Side-chain replacements in a nanobody directed at a VapC toxin

The surface covered by the nanobody was formed mainly by helices and adjoining loops, and mixed nonpolar side chains with charged ones. It belongs to the target, a bacterial VapC family toxin from a type II toxin-antitoxin system. All structures and binding outcomes described here were computed, and none was measured.

Target sequence: MPEIFVDTVAWIALVNTRDSLHEKAKEVFANLRRRNYQFVTTEFVFLEFANALSAPDFRAKAAIFIEGLRKSAEIEIIPASSELFRLGFELYKNRSDKEWSIVDCISFIVMEEMKISEAFTEDHHFEQAGFIKLL

Starting nanobody: QVQLVESGGGLVQAGGSLRLSCAASGFTSSNYLVAWYRQAPGKEREWVAAIEPRDGSTRYADSVKGRFTISRDNAKNTVYLQMNSLKPEDTAVYYCNVFGLDDDLEIYDYWGQGTQVTVSA

This is the structural model for those sequences.
């Protein structure tokens, strides 16, 4: 079963019909689902997603979206942990030559540990880290 | 085919009441988040009220709390917005929105055509 990591920007693009990437994100997501991909994300990504959608008009939609994803066998959500934070923070600290957020660094740690080469994102940081971006 | 049809708008004097309806067809609206939005001339669309799919919890924008009530009639597949103590600032086109993510990871985000509410001084 092929695996892909899903980044915050992809979740936002899917939930927000006004996002400039909305239509592209829908096409990519549907295609990957037809190809029986396992989608991997983290609770750190969900934290970032929920923070971005805190306004009252998006808050309820974000909550419904997260709850729906949690029910799906197609979506694997890696729990937040002190160990993941520590590993991501070490990468963040050691790559002072990059503009990678700590959430990006945690995502890279997860992708390396799970041997995932593809990321559902438009964020160029994933390419810089050696991954294939699909948005 | 999924359709949402708003109705019940009109002209009313300040202090009056109206009840808006959002009639759904092609799906069961109680399975989804149903929300009312409004857009006044020259302003951005703003959220007004919502009713949750599972427990039917309701939420309201601060500007309408205590005056507006959202409710659902499952037999008619219809969501209502009861608007009391109307003010001129409530004048807007009111839109119904349905949002959800089903078991097949299909995203539902549908809008009605809108119904005009005009509150005269």
């Amino acid at each position: 079963m092929p695996e892909i990591f899903v980044d915050t920007v992809a979740w936002i693009a899917l939930v927000n019909t006004r996002d400039s990437l909305h239509e592209k994100a829908k096409e990519v997501f549907a295609n990957l689902r037809r190809r029986n991909y396992q989608f991997v994300t983290t609770e750190f990504v969900f934290l970032e997603f929920a923070n971005a959608l805190s306004a009252p008009d998006f808050r309820a939609k974000a909550a419904i979206f997260i709850e729906g994803l949690r029910k799906s066998a197609e979506i694997e959500i890696i729990p937040a942990s002190s160990e993941l934070f520590r590993l991501g923070f070490e990468l963040y600290k050691n790559r002072s030559d990059k503009e990678w957020s700590i959430v990006d660094c945690i995502s890279f740690i997860v992708m390396e540990e799970m041997k995932i080469s593809e990321a559902f994102t438009e964020d160029h940081h994933f390419e810089q880290a050696g991954f294939i971006k699909l948005l | 085919q999924v359709q949402l049809v708003e109705s019940g708008g009109g002209l009313v004097q300040a202090g009056g009441s109206l009840r808006l309806s959002c009639a759904a067809s092609g799906f069961t609206s109680s399975n989804y988040l149903v929300a009312w939005y409004r857009q006044a001339p020259g302003k951005e669309r703003e959220w007004v009220a919502a009713i949750e799919p599972r427990d039917g919890s309701t939420r309201y924008a601060d500007s309408v709390k205590g005056r507006f009530t959202i409710s659902r009639d499952n037999a008619k597949n219809t969501v209502y917005l009861q608007m009391n103590s109307l003010k001129p600032e409530d004048t807007a086109v009111y839109y119904c929105n349905v949002f959800g993510l089903d078991d097949d990871l299909e995203i539902y985000d549908y809008w009605g055509q809108g119904t005009q509410v005009t509150v005269s001084a």

Residues are numbered sequentially along each chain, without an antibody numbering scheme. Every replacement was made in the binder, on the best design so far, termed the template.

(1) The Phe99Ile/Glu106His variant probably bound the target far worse than the starting design. In the binder's CDR3, Phe99 had rested against target Val15, Lys61 and Ile64, while Glu106 had formed a salt bridge with target Arg33. The variant could not be placed reliably on the target, and the loss of the ring could not be separated from that of the charge.

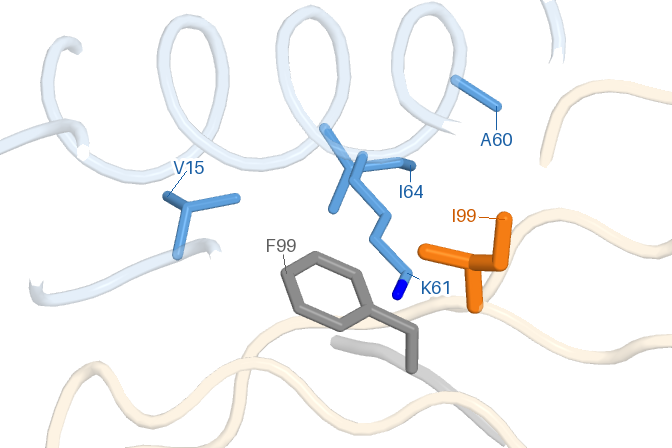
Phe99Ile is shown with target Val15, Lys61 and Ile64, with the old side chain gray, the new one orange and the target's residues blue. The close-ups each come from a single predicted structure, whose polar contacts are dashed; the discussion ignores those that don't recur across predictions.

(2) When Leu33Met/Gly100Asn was introduced into the template, predicted binding was weakened. Met33 in CDR1 met target Ala60, Lys61 and Ile64 as leucine had, and Asn100, like glycine, only grazed target Ile64. These unchanged contacts did not explain the decline.

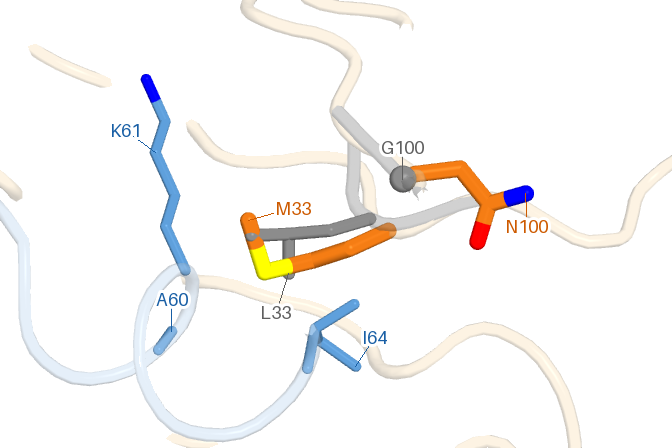
Leu33Met/Gly100Asn is shown beside target Ala60, Lys61 and Ile64.

(3) The Arg54Asn/Leu101Asp variant was computed to bind less strongly than the template. Asn54 in CDR2 removed a positive charge from near target Lys71 but found no stable partner. In CDR3, Leu101 had covered target Phe65, Gly68 and Leu69, whereas aspartate hardly reached the surface. A carboxylate is costly to bury against nonpolar groups, which may have outweighed any relief of repulsion.

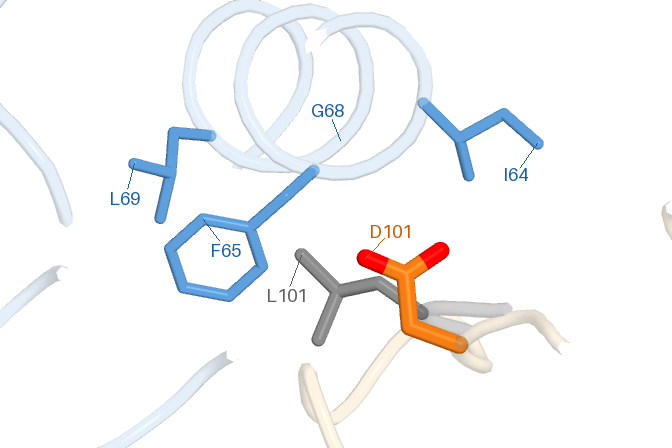
Leu101Asp is shown with target Ile64, Phe65, Gly68 and Leu69.

(4) With Leu101Ile/Asp104Ser in place, the modelled binder appeared to outbind the template, and it became the new template. Ile101 kept target Phe65 and Gly68 but released Leu69, and Ser104 retained a backbone hydrogen bond with target Arg33. Elsewhere, binder Phe99 reached target Phe65 and binder Asp103 gained a backbone hydrogen bond with target Ser72. Although some other packing was lost, CDR3 may have settled more favorably.

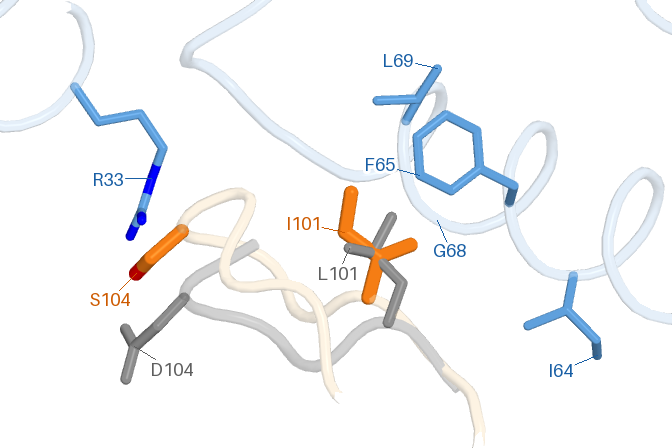
Leu101Ile/Asp104Ser is shown with target Arg33, Phe65, Gly68 and Leu69.

(5) With Pro53Ile/Glu106Arg, the binder was predicted to hold the target more firmly, and both replacements were carried forward. Ile53 in CDR2 gave up proline's contact with target Ile64, which binder Glu52 took over. Arg106 exchanged the salt bridge with target Arg33 for a pairing of like charges. The contacts offered little explanation for the gain, but the salt bridge was evidently dispensable.

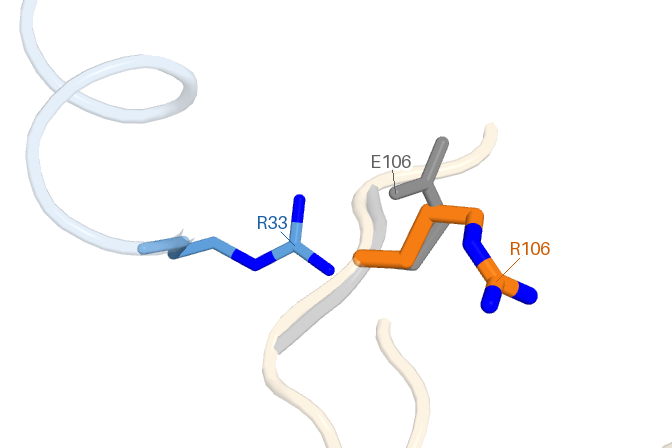
Glu106Arg is shown beside target Arg33.

(6) The Ser104Thr/Arg106Tyr variant probably bound about as well as the template, which was retained. Thr104 kept the backbone hydrogen bond with target Arg33 and added a side-chain bond, while Tyr106 lay against the arginine in place of a like charge. These seemingly favorable contacts brought no net benefit.

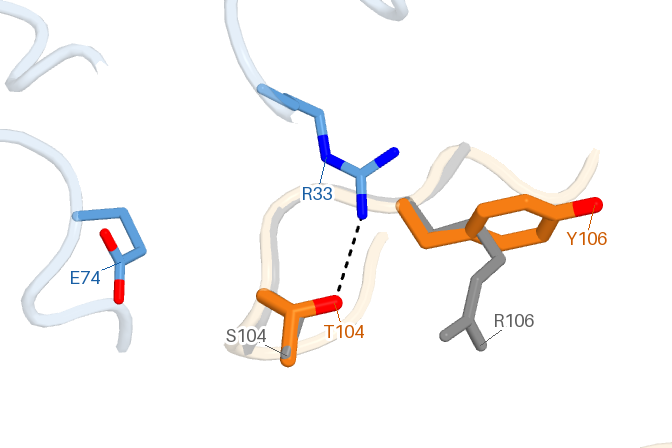
Ser104Thr/Arg106Tyr is shown with target Arg33 and Glu74.

(7) Introducing Ser57Thr/Phe99Ala/Ile101Phe greatly weakened predicted binding, and no dependable complex was obtained. Ser57 in CDR2 had made no lasting contact, whereas Phe99 and Ile101 had both met target Phe65. Alanine probably left a cavity that a ring two positions away could not fill, although that ring may itself have been too bulky.

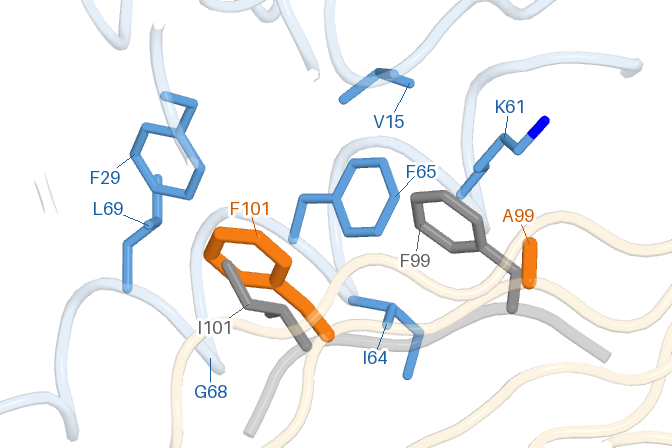
Phe99Ala/Ile101Phe is shown with target Val15, Lys61, Phe65 and Gly68.

(8) The Tyr32Ala/Leu33Phe variant was computed to bind far less strongly than the template. Position 32 in CDR1 remained marginal to the interface, and Phe33 added target Ile64 to leucine's contacts with Ala60 and Lys61. However, framework Trp47 of the binder left target Pro56 and Asp57, and binder Asn97 lost its hydrogen bond to target Lys61. The larger ring may have displaced these neighbors, or Tyr32 may have supported the loop.

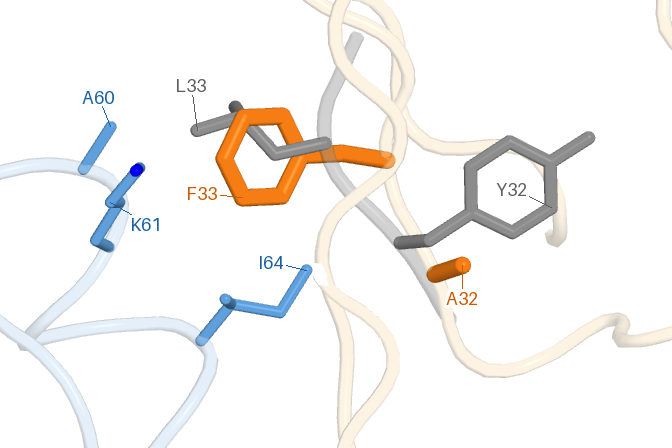
Tyr32Ala/Leu33Phe is shown with target Ala60, Lys61 and Ile64.

(9) With Leu33Ala/Phe99Asp in place, the binder appeared in the model to fall far short of the template, and its position became uncertain. Both original side chains had lain against target Lys61. Aspartate could in principle pair with that lysine, but it would also face the nonpolar Val15 and Phe65 of the target, while alanine offered less packing than leucine.

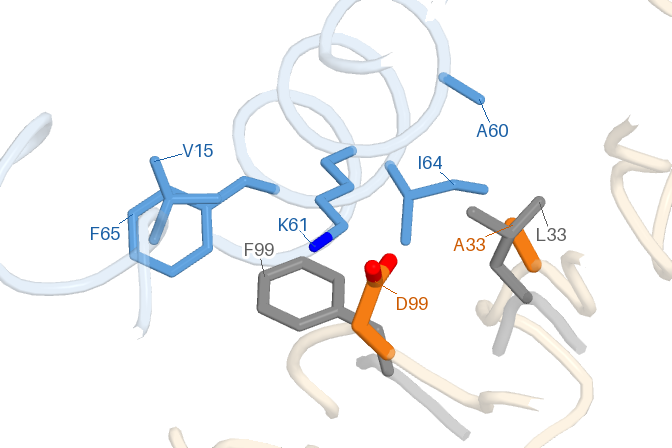
Leu33Ala/Phe99Asp is shown with target Val15, Ala60, Lys61 and Phe65.

(10) With Asn31Leu/Leu33Tyr, the binder was expected to hold the target less firmly. Leu31 in CDR1 turned a glancing approach into packing against target Glu67 and Lys71, and Tyr33 met target Ala60, Lys61 and Ile64. Broader contact again failed to help, perhaps because leucine covered charged residues or the ring fitted poorly.

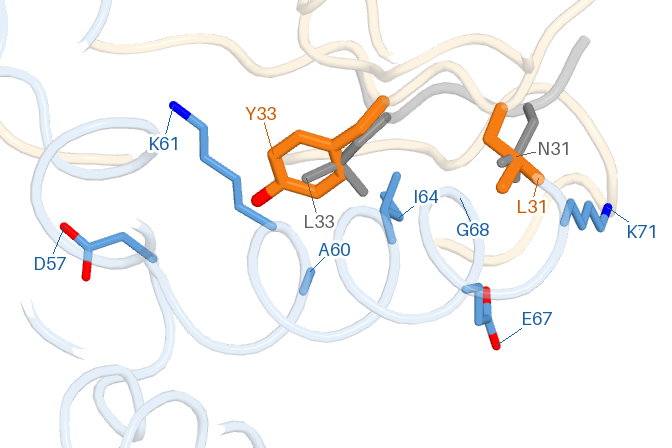
Asn31Leu/Leu33Tyr is shown with target Ala60, Lys61, Ile64, Glu67 and Lys71.

(11) The Glu52Ile/Asp103Ser/Arg106Tyr variant probably bound the target better, and it was adopted as the template. Ile52 in CDR2 preserved packing on target Ile64 while removing a negative charge near target Glu67. Ser103 kept the backbone hydrogen bond with target Ser72, Tyr106 rested on target Arg33, and binder Tyr37 gained a hydrogen bond to target Lys61. Relief of repulsion was a plausible cause, but Arg106Tyr had given no net gain alongside Ser104Thr, and no replacement could be credited alone.

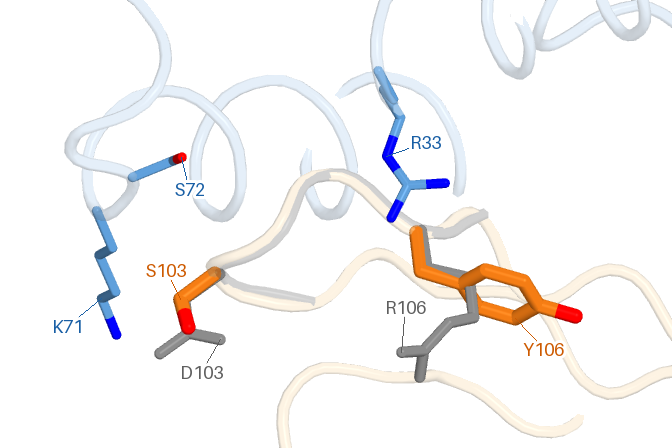
Asp103Ser/Arg106Tyr is shown with target Arg33, Lys71 and Ser72.

(12) When Phe99Tyr/Tyr106Phe was introduced, predicted binding fell sharply. The added hydroxyl of Tyr99 bonded to the backbone of target Val15, but the ring no longer packed against target Ile64 and Phe65. Phe106 lost contact with target Arg33, and binder Leu105 and Ile107 left target Phe39 and Phe29, respectively. Accommodating the new hydroxyl may have shifted the loop, although the one removed from position 106 may also have mattered.

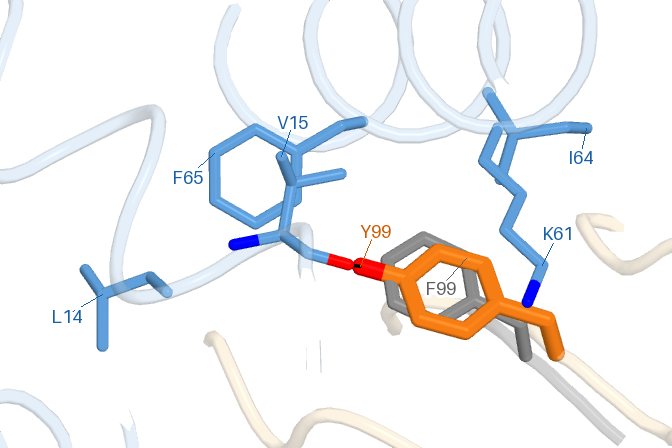
Phe99Tyr is shown with target Val15, Lys61, Ile64 and Phe65.

(13) The Asn31Leu/Ile107Lys variant was computed to bind much less strongly than the template. Ile107 in CDR3 had nestled among target Leu14, Phe29 and Phe65, whereas lysine only brushed Leu14, Thr17 and His22. Leu31 met target Ile64 and Glu67, and binder Arg54 gained a salt bridge with the latter. These additions apparently could not offset a charge introduced at a hydrophobic site.

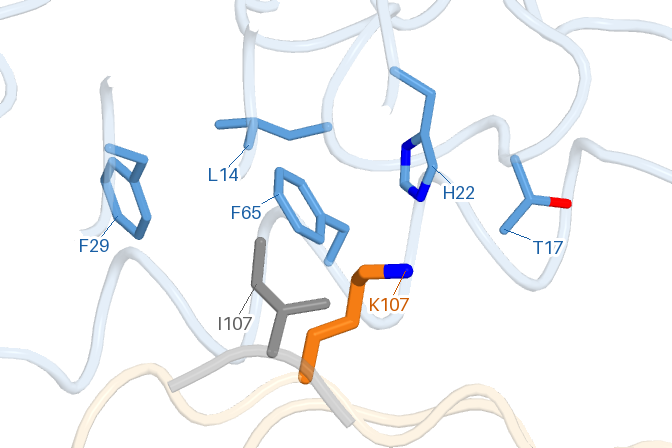
Ile107Lys is shown with target Leu14, Thr17, His22, Phe29 and Phe65.

(14) With Phe99Ile/Ile101His in place, the modelled binder appeared to underperform the template by a wide margin, and no reliable binding arrangement emerged. Both positions had packed against target Phe65. Isoleucine lacks the reach and flat face of phenylalanine, and histidine is more polar than isoleucine, so either could have disturbed this cluster.

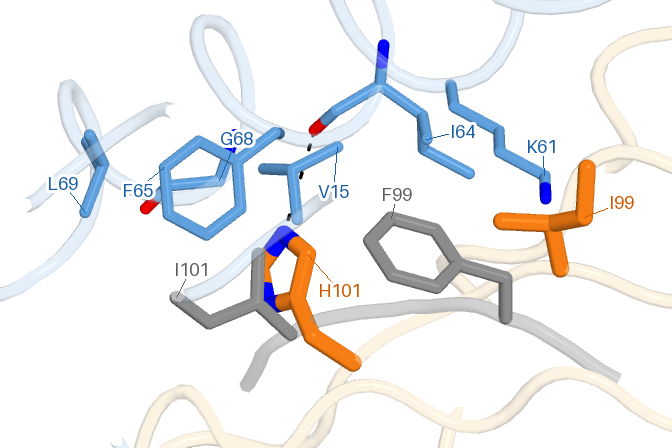
Phe99Ile/Ile101His is shown with target Val15, Lys61, Phe65 and Gly68.

(15) With Ile52Val/Phe99Leu/Gly100Leu, the binder was predicted to hold the target far less firmly, and it could not be positioned with confidence. All three original residues had lain on or near target Ile64. Valine shortened one side chain, Leu99 lacked the ring, and Leu100 added bulk where glycine had allowed backbone freedom. Hydrophobicity alone seemed insufficient without the matching shape.

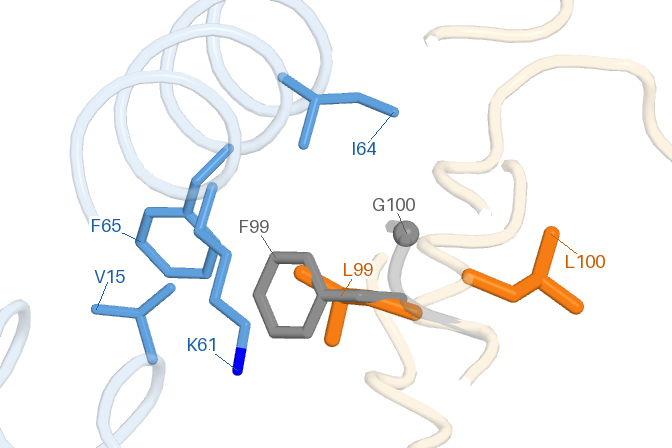
Phe99Leu/Gly100Leu is shown with target Val15, Lys61, Ile64 and Phe65.

(16) The Phe99Ser/Ser104Arg variant probably bound the target far worse. Ser99 still touched target Lys61 but lost Val15, Ile64 and Phe65, and binder Asn97 no longer bonded to that lysine. Arg104 kept the backbone hydrogen bond with target Arg33, though binder Leu105 lost its own. The vacated nonpolar site was the likelier cause, given the earlier results at position 99.

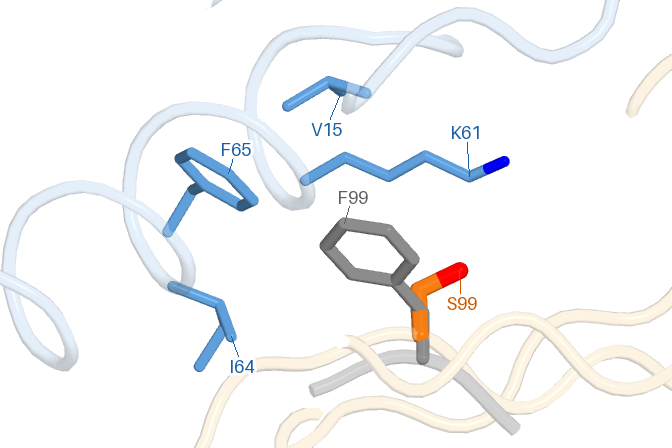
Phe99Ser is shown with target Val15, Lys61, Ile64 and Phe65.

(17) Introducing Leu105Tyr/Asp109Gly into CDR3 severely weakened predicted binding and left no trustworthy model of the complex. Leu105 had sat among target Phe29, Phe39, Ser72, Glu74 and Ile75, while Asp109 had only skirted target Thr17 and His22. Tyrosine may have been too large for the leucine's pocket, or glycine may have loosened the loop.

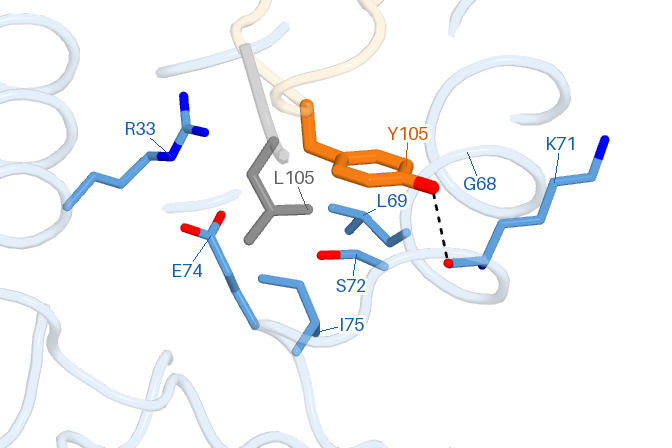
Leu105Tyr is shown with target Arg33, Ser72, Glu74 and Ile75.

(18) The Ile52Asn/Ser103Ala variant was computed to bind less strongly than the template. Ala103 preserved the backbone hydrogen bond with target Ser72, but Asn52 largely withdrew from target Ile64, and binder Tyr37 and Asn97 lost their hydrogen bonds to target Lys61. Weaker packing by the polar asparagine was the more apparent explanation, although it was not tested alone.

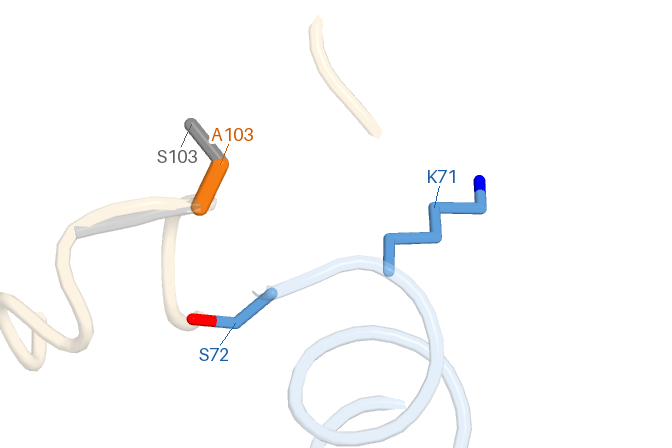
Ser103Ala is shown with target Lys71 and Ser72.

The best design overall was that of trial 11, which carried Glu52Ile/Pro53Ile/Leu101Ile/Asp103Ser/Asp104Ser/Glu106Tyr relative to the start. It was predicted to bind far better than the starting nanobody, with a confidently modelled interface.

Final sequence: QVQLVESGGGLVQAGGSLRLSCAASGFTSSNYLVAWYRQAPGKEREWVAAIIIRDGSTRYADSVKGRFTISRDNAKNTVYLQMNSLKPEDTAVYYCNVFGIDSSLYIYDYWGQGTQVTVSA

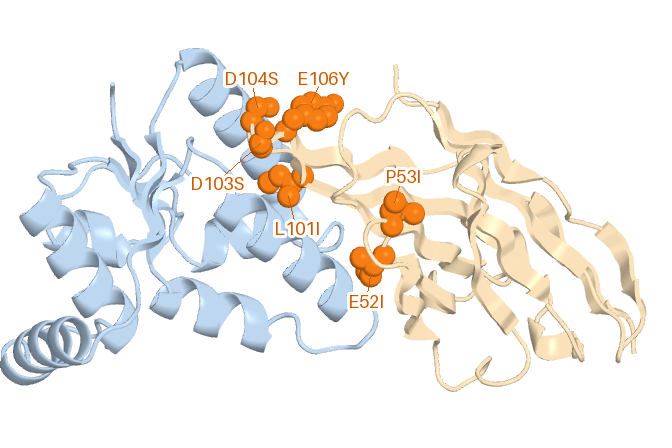
The whole final complex is shown with the target pale blue, the binder pale orange and the side chains that differ from the start as orange spheres.

Although replacements were always tested in combination, the predictions favored an interface carried by closely fitted hydrophobic side chains in CDR3. These were phenylalanine at binder position 99 against target Val15, Lys61, Ile64 and Phe65; isoleucine at 101 on target Phe65 and Gly68; leucine at 105 among target Phe29, Phe39 and Ile75; and isoleucine at 107 against target Leu14, Phe29 and Phe65. Binder Leu33 and Ile52 supported them at target Ile64, binder Trp47 covered target Pro56 and Asp57, and binder Tyr37 and Asn97 hydrogen-bonded to target Lys61.

At binder positions 103 and 104, the hydrogen bonds involved the backbone and survived changes of side chain, and small, neutral serines accompanied predicted gains. Position 106 suited tyrosine and needed no salt bridge with target Arg33. The predictions argued against replacing Phe99, even with tyrosine or leucine, against altering Leu33 or enlarging Leu105, and against charged or polar side chains at 52, 101 and 107.